Designing a minibinder against a Prevotella ankyrin repeat protein

The target is an ankyrin repeat protein from Prevotella, and the sequence used may be a single domain of it. The binding site lies on the helices and loops near its N-terminus.

Target sequence: MECVYSDDMYCYDALYMAVDKGNAELVKLFLSLGANANVAYNEDGLCPLVMSCNMNSYPVTCLLLQYGAKANGLGNLGGDYITYPLMVAVDKNNINMVKVLLKYGAKTKVKDRSRMPPLSIARRHKNVEMIKLLEKSR

Starting binder, 67 residues: QEYKFLDSFSSEDLRLILAALIMILRAKFGKDNEKFQELVEEAKTMGNDPDALRKFIKKVIEYLKEN

This is the structural model for those sequences.
């Protein structure tokens, strides 16, 4: 969808911009006004949910999921690194992020380009709580 | 006070927020909607004055909430 406001330069997804700024109030505002939680920013497939997980932004991640963001939506973290929200949260050892993603249906048997599934990442980190959490949710 | 979080944004960011709101308006009402077209034309007259931008942004948000 083309930008009809700016002086010719920006086609801008409202939700992506709010997530990029890390501003939970702005994210909540846009979602409450009807912004699509599942919008891709551009042709690179950057996904707001993957981005919020990469930023360790628990409040924004929760808002996105509450407003219908797909827990298994692929996103590009840059440099052609396409991954899942759960992969990012496990890599960052963020137990609370993983719990909320699983609550909203994140699949534990996903693989990105690294071909290392979430459980293998948790084992490499020796994160016992994460291992239990991922094994329980299979 | 309701939109006090807007006070922290630069004029550049306020213009991005406005552009984002226009996209929400378009998705909700369609490009042929008369009110949408009116708001877009008003948005085109906006310069970089942050107070004017905040005032217009609040106007658009309130319209979206009511409709």
């Amino acid at each position: 969808m083309e930008c009809v406001y700016s002086d010719d330069m920006y086609c801008y997804d409202a939700l992506y911009m709010a997530v990029d700024k890390g501003n939970a109030e702005l994210v909540k505002l846009f979602l409450s006004l009807g912004a699509n939680a599942n919008v891709a920013y551009n042709e690179d497939g950057l996904c707001p949910l993957v981005m919020s997980c990469n930023m360790n932004s628990y409040p924004v991640t929760c808002l996105l999921l509450q407003y219908g963001a797909k827990a298994n939506g692929l996103g590009n973290l840059g440099g052609d690194y396409i991954t899942y929200p759960l992969m990012v949260a496990v890599d960052k050892n963020n137990i609370n992020m993983v719990k909320v993603l699983l609550k909203y249906g994140a699949k534990t048997k996903v693989k990105d380009r690294s071909r290392m599934p979430p459980l293998s990442i948790a084992r490499r980190h020796k994160n016992v709580e994460m291992i239990k959490l991922l094994e329980k949710s299979r | 006070q309701e939109y006090k979080f807007l006070d922290s944004f630069s004029s550049e960011d306020l213009r991005l927020i406005l552009a984002a709101l226009i996209m929400i308006l378009r998705a909700k009402f369609g490009k042929d909607n008369e009110k949408f077209q009116e708001l877009v034309e008003e948005a085109k007259t906006m310069g970089n004055d942050p107070d004017a931008l905040r005032k217009f942004i609040k106007k658009v948000i309130e319209y979206l909430k009511e409709n």

On the target, Ala14, Met17, Leu26, Leu29, Phe30 and Leu33 form a hydrophobic surface, accompanied by the charged Asp7, Lys21 and Glu25. The binder meets this site mainly with its second helix, supported by its first and fourth. All structures and binding effects described here come from computation, not from experiment.

Each design makes substitutions in the binder and is compared with the incumbent, the best design so far.

Design 1. Alanine 19 goes to glycine and isoleucine 24 to arginine. Ala19 grazes target Cys3, while Ile24 rests on target Ala14, Phe30 and Leu33. The pair is predicted to be deleterious. Arg24 stays against Leu33 and hydrogen-bonds to its backbone, but gives up Ala14 and Phe30. The hydrogen bond probably cannot repay the lost packing, and glycine may weaken the helix.

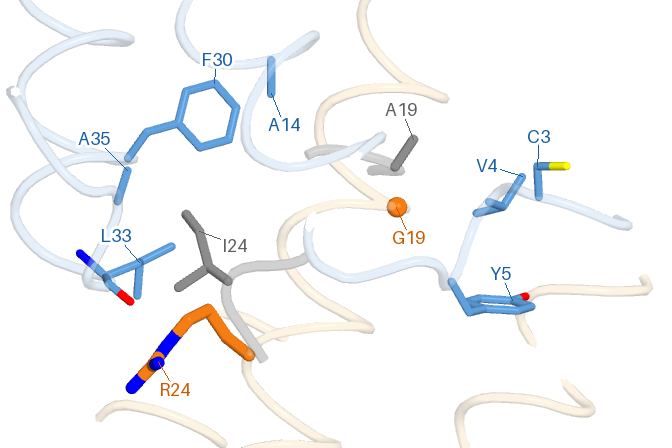
Isoleucine 24 to arginine and alanine 19 to glycine near target Cys3, Phe30 and Leu33, with old side chains gray, new ones orange and target residues blue. Here and below, any dashes link polar atoms that lie close in one sampled model; a bond that most other predictions lack is treated as absent in the text.

Design 2. Alanine 19 changes to methionine, and isoleucine 22, which lies against target Val4 and Tyr5, to arginine. The predicted effect is neutral, so the incumbent stays. The binder shifts, Met19 finds no lasting partner, and Arg22 forms a salt bridge with target Asp7. A charge pair seems to be a roughly even trade for packing here.

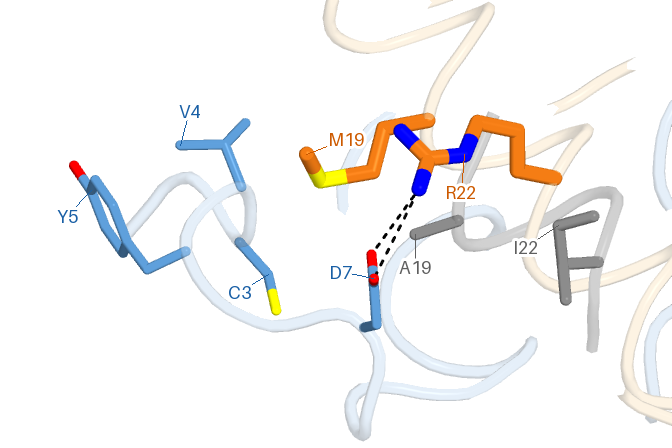
Alanine 19 to methionine and isoleucine 22 to arginine, with target Val4, Tyr5 and Asp7.

Design 3. The substitutions are leucine 18 to methionine and leucine 21 to tryptophan. Leu18 has no regular target contact, whereas Leu21 sits on target Phe30. Together they are predicted to be strongly deleterious. No reliable binding arrangement emerges, so there are no contacts to read, but tryptophan may be too bulky beside Phe30.

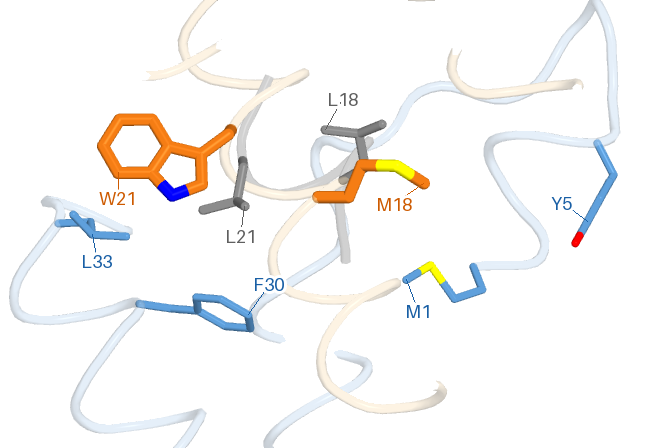
Leucine 21 to tryptophan and leucine 18 to methionine, with target Met1, Phe30 and Leu33.

Design 4. Aspartate 13, salt-bridged to target Lys21, changes to glutamine, and arginine 26, which brushes target Val4, to phenylalanine. The prediction is deleterious. Gln13 leans on target Met17 but has no charge to pair with Lys21, and Phe26 makes no stable contact. The binder also shifts, loosening the packing of its Ile24. The missing salt bridge is a plausible contributor.

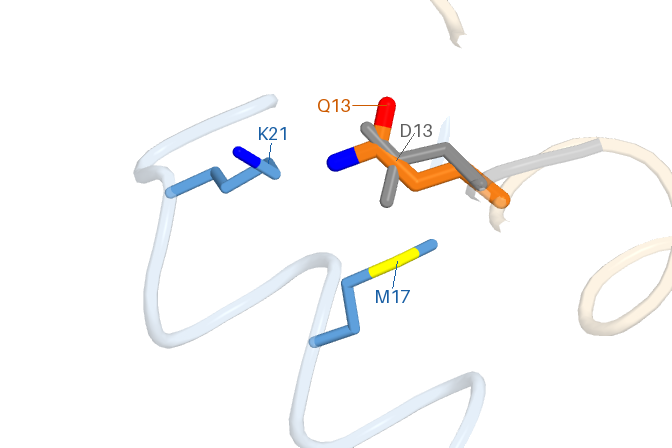
Aspartate 13 to glutamine, with target Met17 and Lys21.

Design 5. Alanine 43 goes to isoleucine and isoleucine 61 to leucine. Ala43, in the third helix, is clear of the target; Ile61, in the fourth, spans target Leu29 and Leu33. This design is predicted to be deleterious. The binder moves, Ile43 stays out of contact, and Leu61 keeps only Leu29. The two isomers branch at different carbons, which suggests that shape matters here.

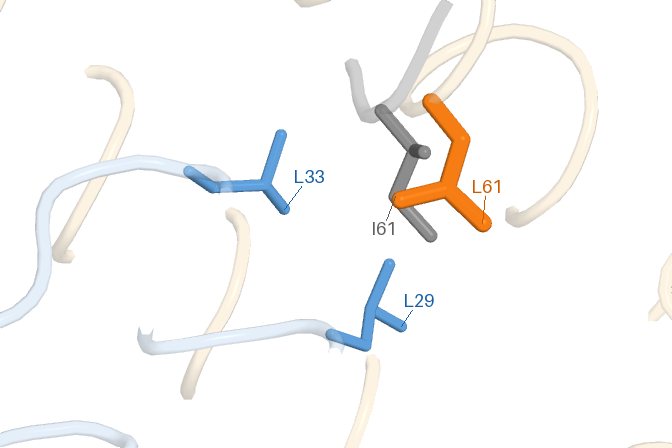
Isoleucine 61 to leucine, with target Leu29 and Leu33.

Design 6. Leucine 16, lying against target Tyr12, changes to histidine, and isoleucine 61, on target Leu29 and Leu33, to methionine. The computed effect is deleterious. His16 retains Tyr12, but Met61 misses Leu33, as leucine did. That shared loss implicates position 61, although the more polar histidine could also carry a cost.

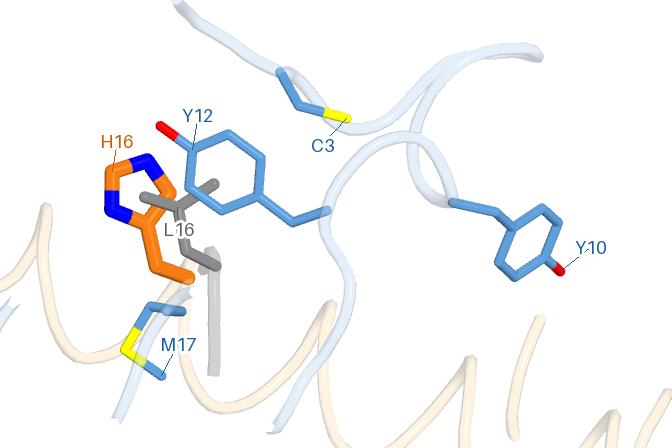
Leucine 16 to histidine, with target Tyr10, Tyr12 and Met17.

Design 7. Aspartate 13, the partner of target Lys21, goes to glutamate, and alanine 20, nestled against target Ala14 and Phe30, to phenylalanine. The combination is predicted to be deleterious. Phe20 reaches Phe30 and target Ala35, but the binder is displaced: its Leu21 and Ile24 leave Phe30, and Glu13 forms no salt bridge. The large ring probably pries the helix away.

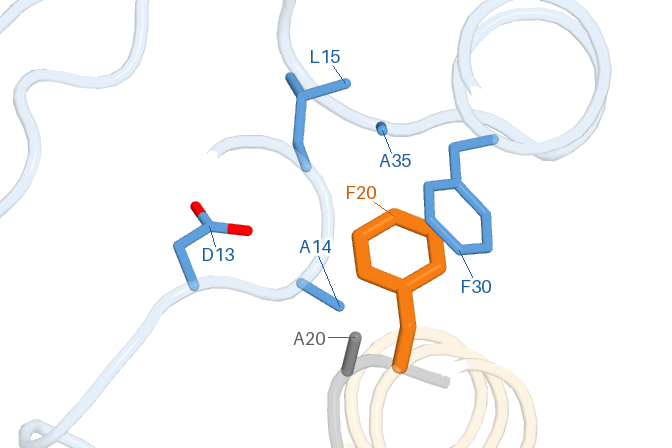
Alanine 20 to phenylalanine, with target Ala14, Phe30 and Ala35.

Design 8. Aspartate 13 to glutamate, at the bridge to target Lys21, is now paired with isoleucine 22 to leucine, beside target Val4 and Tyr5. These substitutions are predicted to be beneficial, and both enter the new incumbent. Glu13 keeps the salt bridge and also lies against target Met17, while Leu22 retains only Val4. Binder Ile17 gains target Phe30. Glutamate's extra methylene plausibly adds packing without sacrificing charge, though the credit belongs to the pair. Its presence here also points to Phe20 as the problem in design 7.

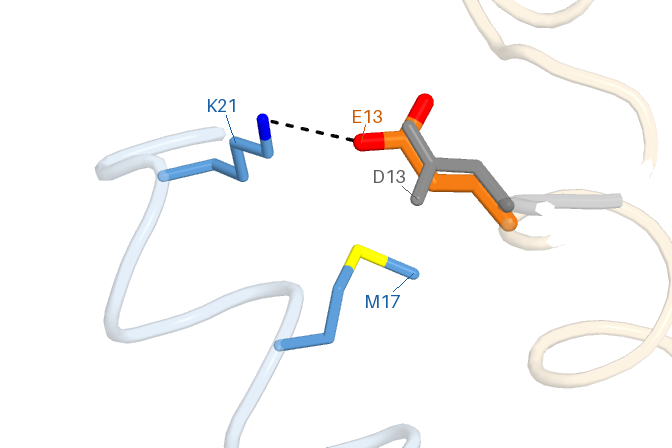
Aspartate 13 to glutamate, with target Met17 and Lys21.

Design 9. Phenylalanine 9, a loop residue resting on target Leu26, changes to leucine, and leucine 22, on target Val4, returns to isoleucine. The result is predicted to be deleterious. Ile22 still meets Val4, but Leu9 loses its hold on the target. Leucine may lack the reach of the ring, though the reversion could contribute.

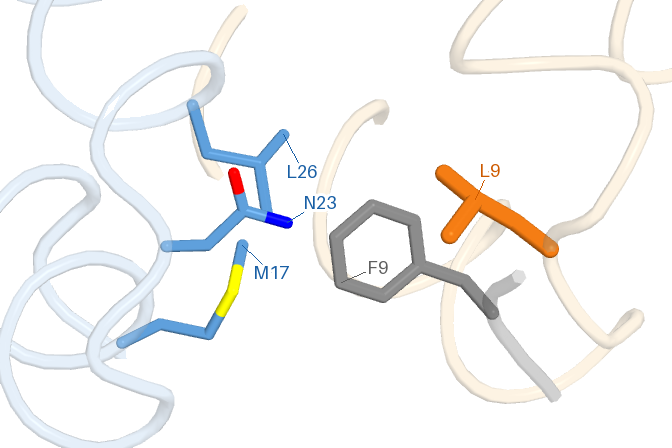
Phenylalanine 9 to leucine, with target Met17, Asn23 and Leu26.

Design 10. Leucine 21 goes to arginine and leucine 64 to isoleucine. They contact target Phe30 and Leu33, respectively. A strongly deleterious effect is predicted, and the binder cannot be placed with confidence. Burying a charge against Phe30 is a likely cause, but Ile64 is not tested separately.

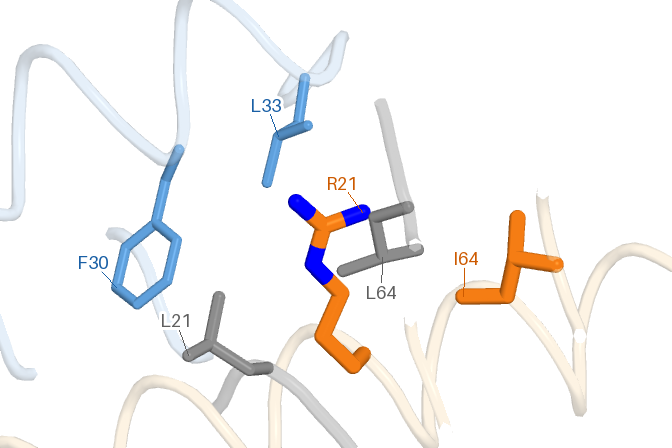
Leucine 21 to arginine and leucine 64 to isoleucine, with target Phe30 and Leu33.

Design 11. Phenylalanine 5, in the first helix against target Glu25 and Leu26, changes to tryptophan, and leucine 21, on target Phe30, to methionine. This pair is predicted to be strongly deleterious. Trp5 keeps its partners and also touches target Leu29, but Met21 only skims Phe30 and Leu33, and binder Ile61 loses Leu33. With designs 3 and 10, this suggests that position 21 needs the particular fit of leucine, beyond hydrophobicity alone.

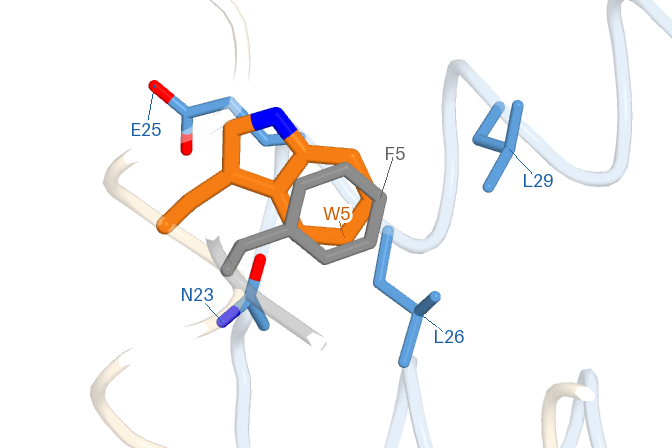
Phenylalanine 5 to tryptophan, with target Glu25, Leu26 and Leu29.

Design 12. Lysine 44, against target Tyr5, goes to arginine, and leucine 64, against target Leu33, to methionine. The prediction is beneficial, and the incumbent now carries both alongside Glu13 and Leu22. Arg44 only grazes target Met1, and Met64 keeps Leu33. Binder Ala19 gains target Tyr10, while binder Ile24 loses Phe30 and Leu33. Flexible methionine may settle better on Leu33, but the contacts do not clearly explain the gain.

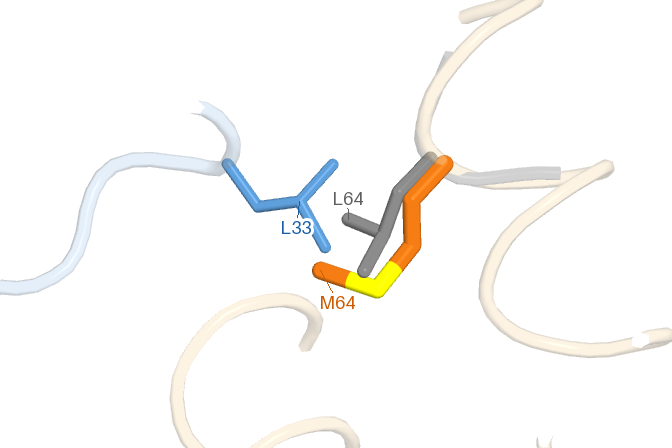
Leucine 64 to methionine, with target Leu33.

Design 13. Serine 8, in slight contact with target Asn23, changes to aspartate, and lysine 28, which has no fixed target partner, to asparagine. These are predicted to be deleterious. Asp8 loses Asn23, Asn28 merely brushes target Leu33, and binder Ile61 slips off Leu33. Both new side chains are short and favor helices poorly, which may unsettle the packing.

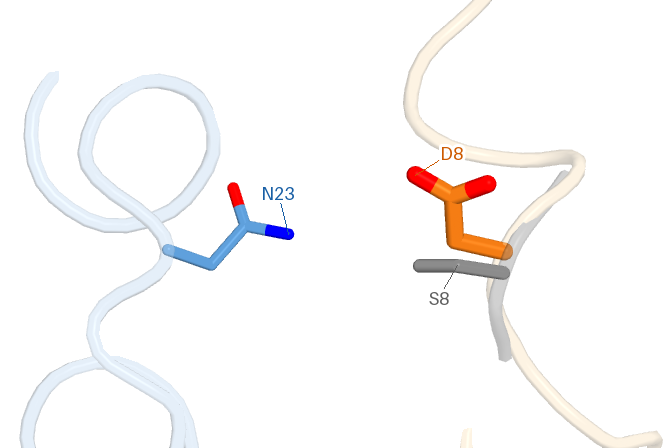
Serine 8 to aspartate, with target Asn23.

Design 14. Isoleucine 17 goes to arginine and isoleucine 61 to alanine. Ile17 contacts target Met17, Leu26 and Phe30, and Ile61 covers target Leu29 and Leu33. The predicted outcome is strongly deleterious, with no dependable model of the complex. One substitution puts a charge on a hydrophobic surface and the other removes packing, so either could be responsible.

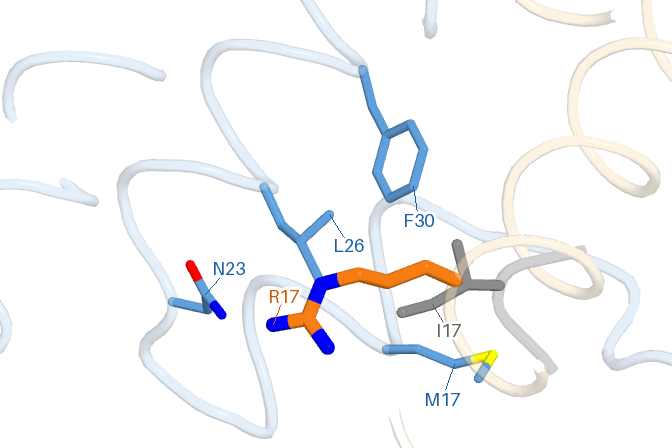
Isoleucine 17 to arginine, with target Met17, Leu26 and Phe30.

Design 15. Serine 8, beside target Asn23, changes to glutamate, and the unengaged lysine 28 to arginine. The pair is predicted to be neutral and is not kept. Glu8 hydrogen-bonds to Asn23, and Arg28 to the backbone of target Leu33. These longer side chains reach further than those of design 13, but such bonds probably gain little over bonds to water.

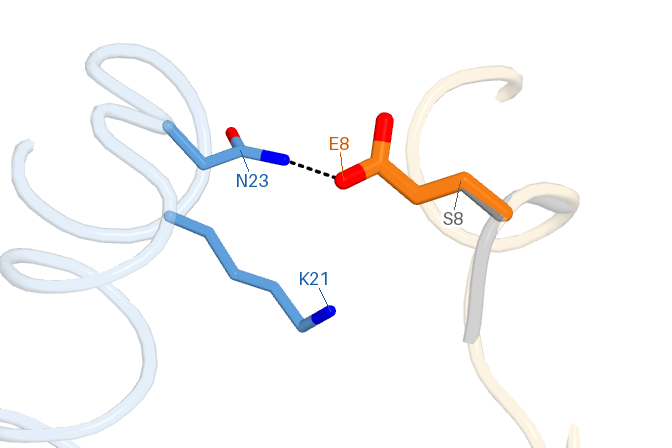
Serine 8 to glutamate, with target Lys21 and Asn23.

Design 16. Leucine 16, now lying on target Asp13 and Ala14, goes to glutamate, and alanine 20, on target Phe30, to valine. The design is predicted to be deleterious. Glu16 moves to target Met17 and Val20 adds Ala14, but the binder shifts, and its Phe9 and Glu13 both lose Met17. Glutamate may be repelled by target Asp13, and valine, like phenylalanine, may crowd position 20.

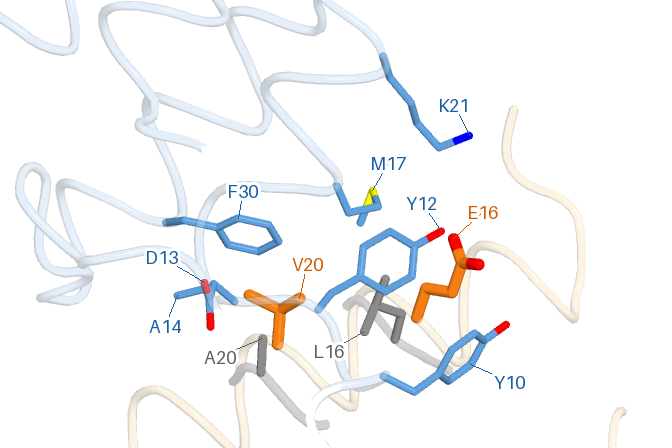
Alanine 20 to valine and leucine 16 to glutamate, with target Asp13, Ala14, Met17 and Phe30.

The best overall is design 12, which carries aspartate 13 to glutamate, isoleucine 22 to leucine, lysine 44 to arginine and leucine 64 to methionine. It is predicted to be a large improvement on the start, and its interface is modelled with confidence.

Final sequence: QEYKFLDSFSSEELRLILAALLMILRAKFGKDNEKFQELVEEARTMGNDPDALRKFIKKVIEYMKEN

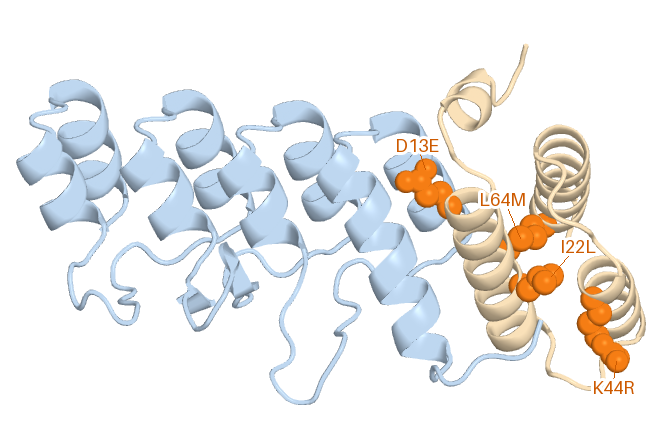
The final complex, with the target pale blue, the binder pale orange and the side chains that differ from the start as orange spheres.

Because the substitutions come in pairs, preferences at single positions are inferences. The predictions favor a closely fitted hydrophobic face on the binder's second helix: Ile17 across target Met17, Leu26 and Phe30, with Leu21 and a small Ala20 against Phe30. Nonpolar Leu16 and Ile24 flank this center. Binder Phe5 and Phe9 lay aromatic rings against target Leu26, while Ile61 spans target Leu29 and Leu33, with Met64 also on Leu33.

Charge is favored around the edges, where binder Glu13 pairs with target Lys21 and binder Arg26 with target Asp7, although extra peripheral hydrogen bonds bring no predicted gain. The predictions argue against charges at binder positions 16, 17, 21 and 24, added bulk at position 20, and replacing Leu21 or Ile61 even with similar hydrophobic residues.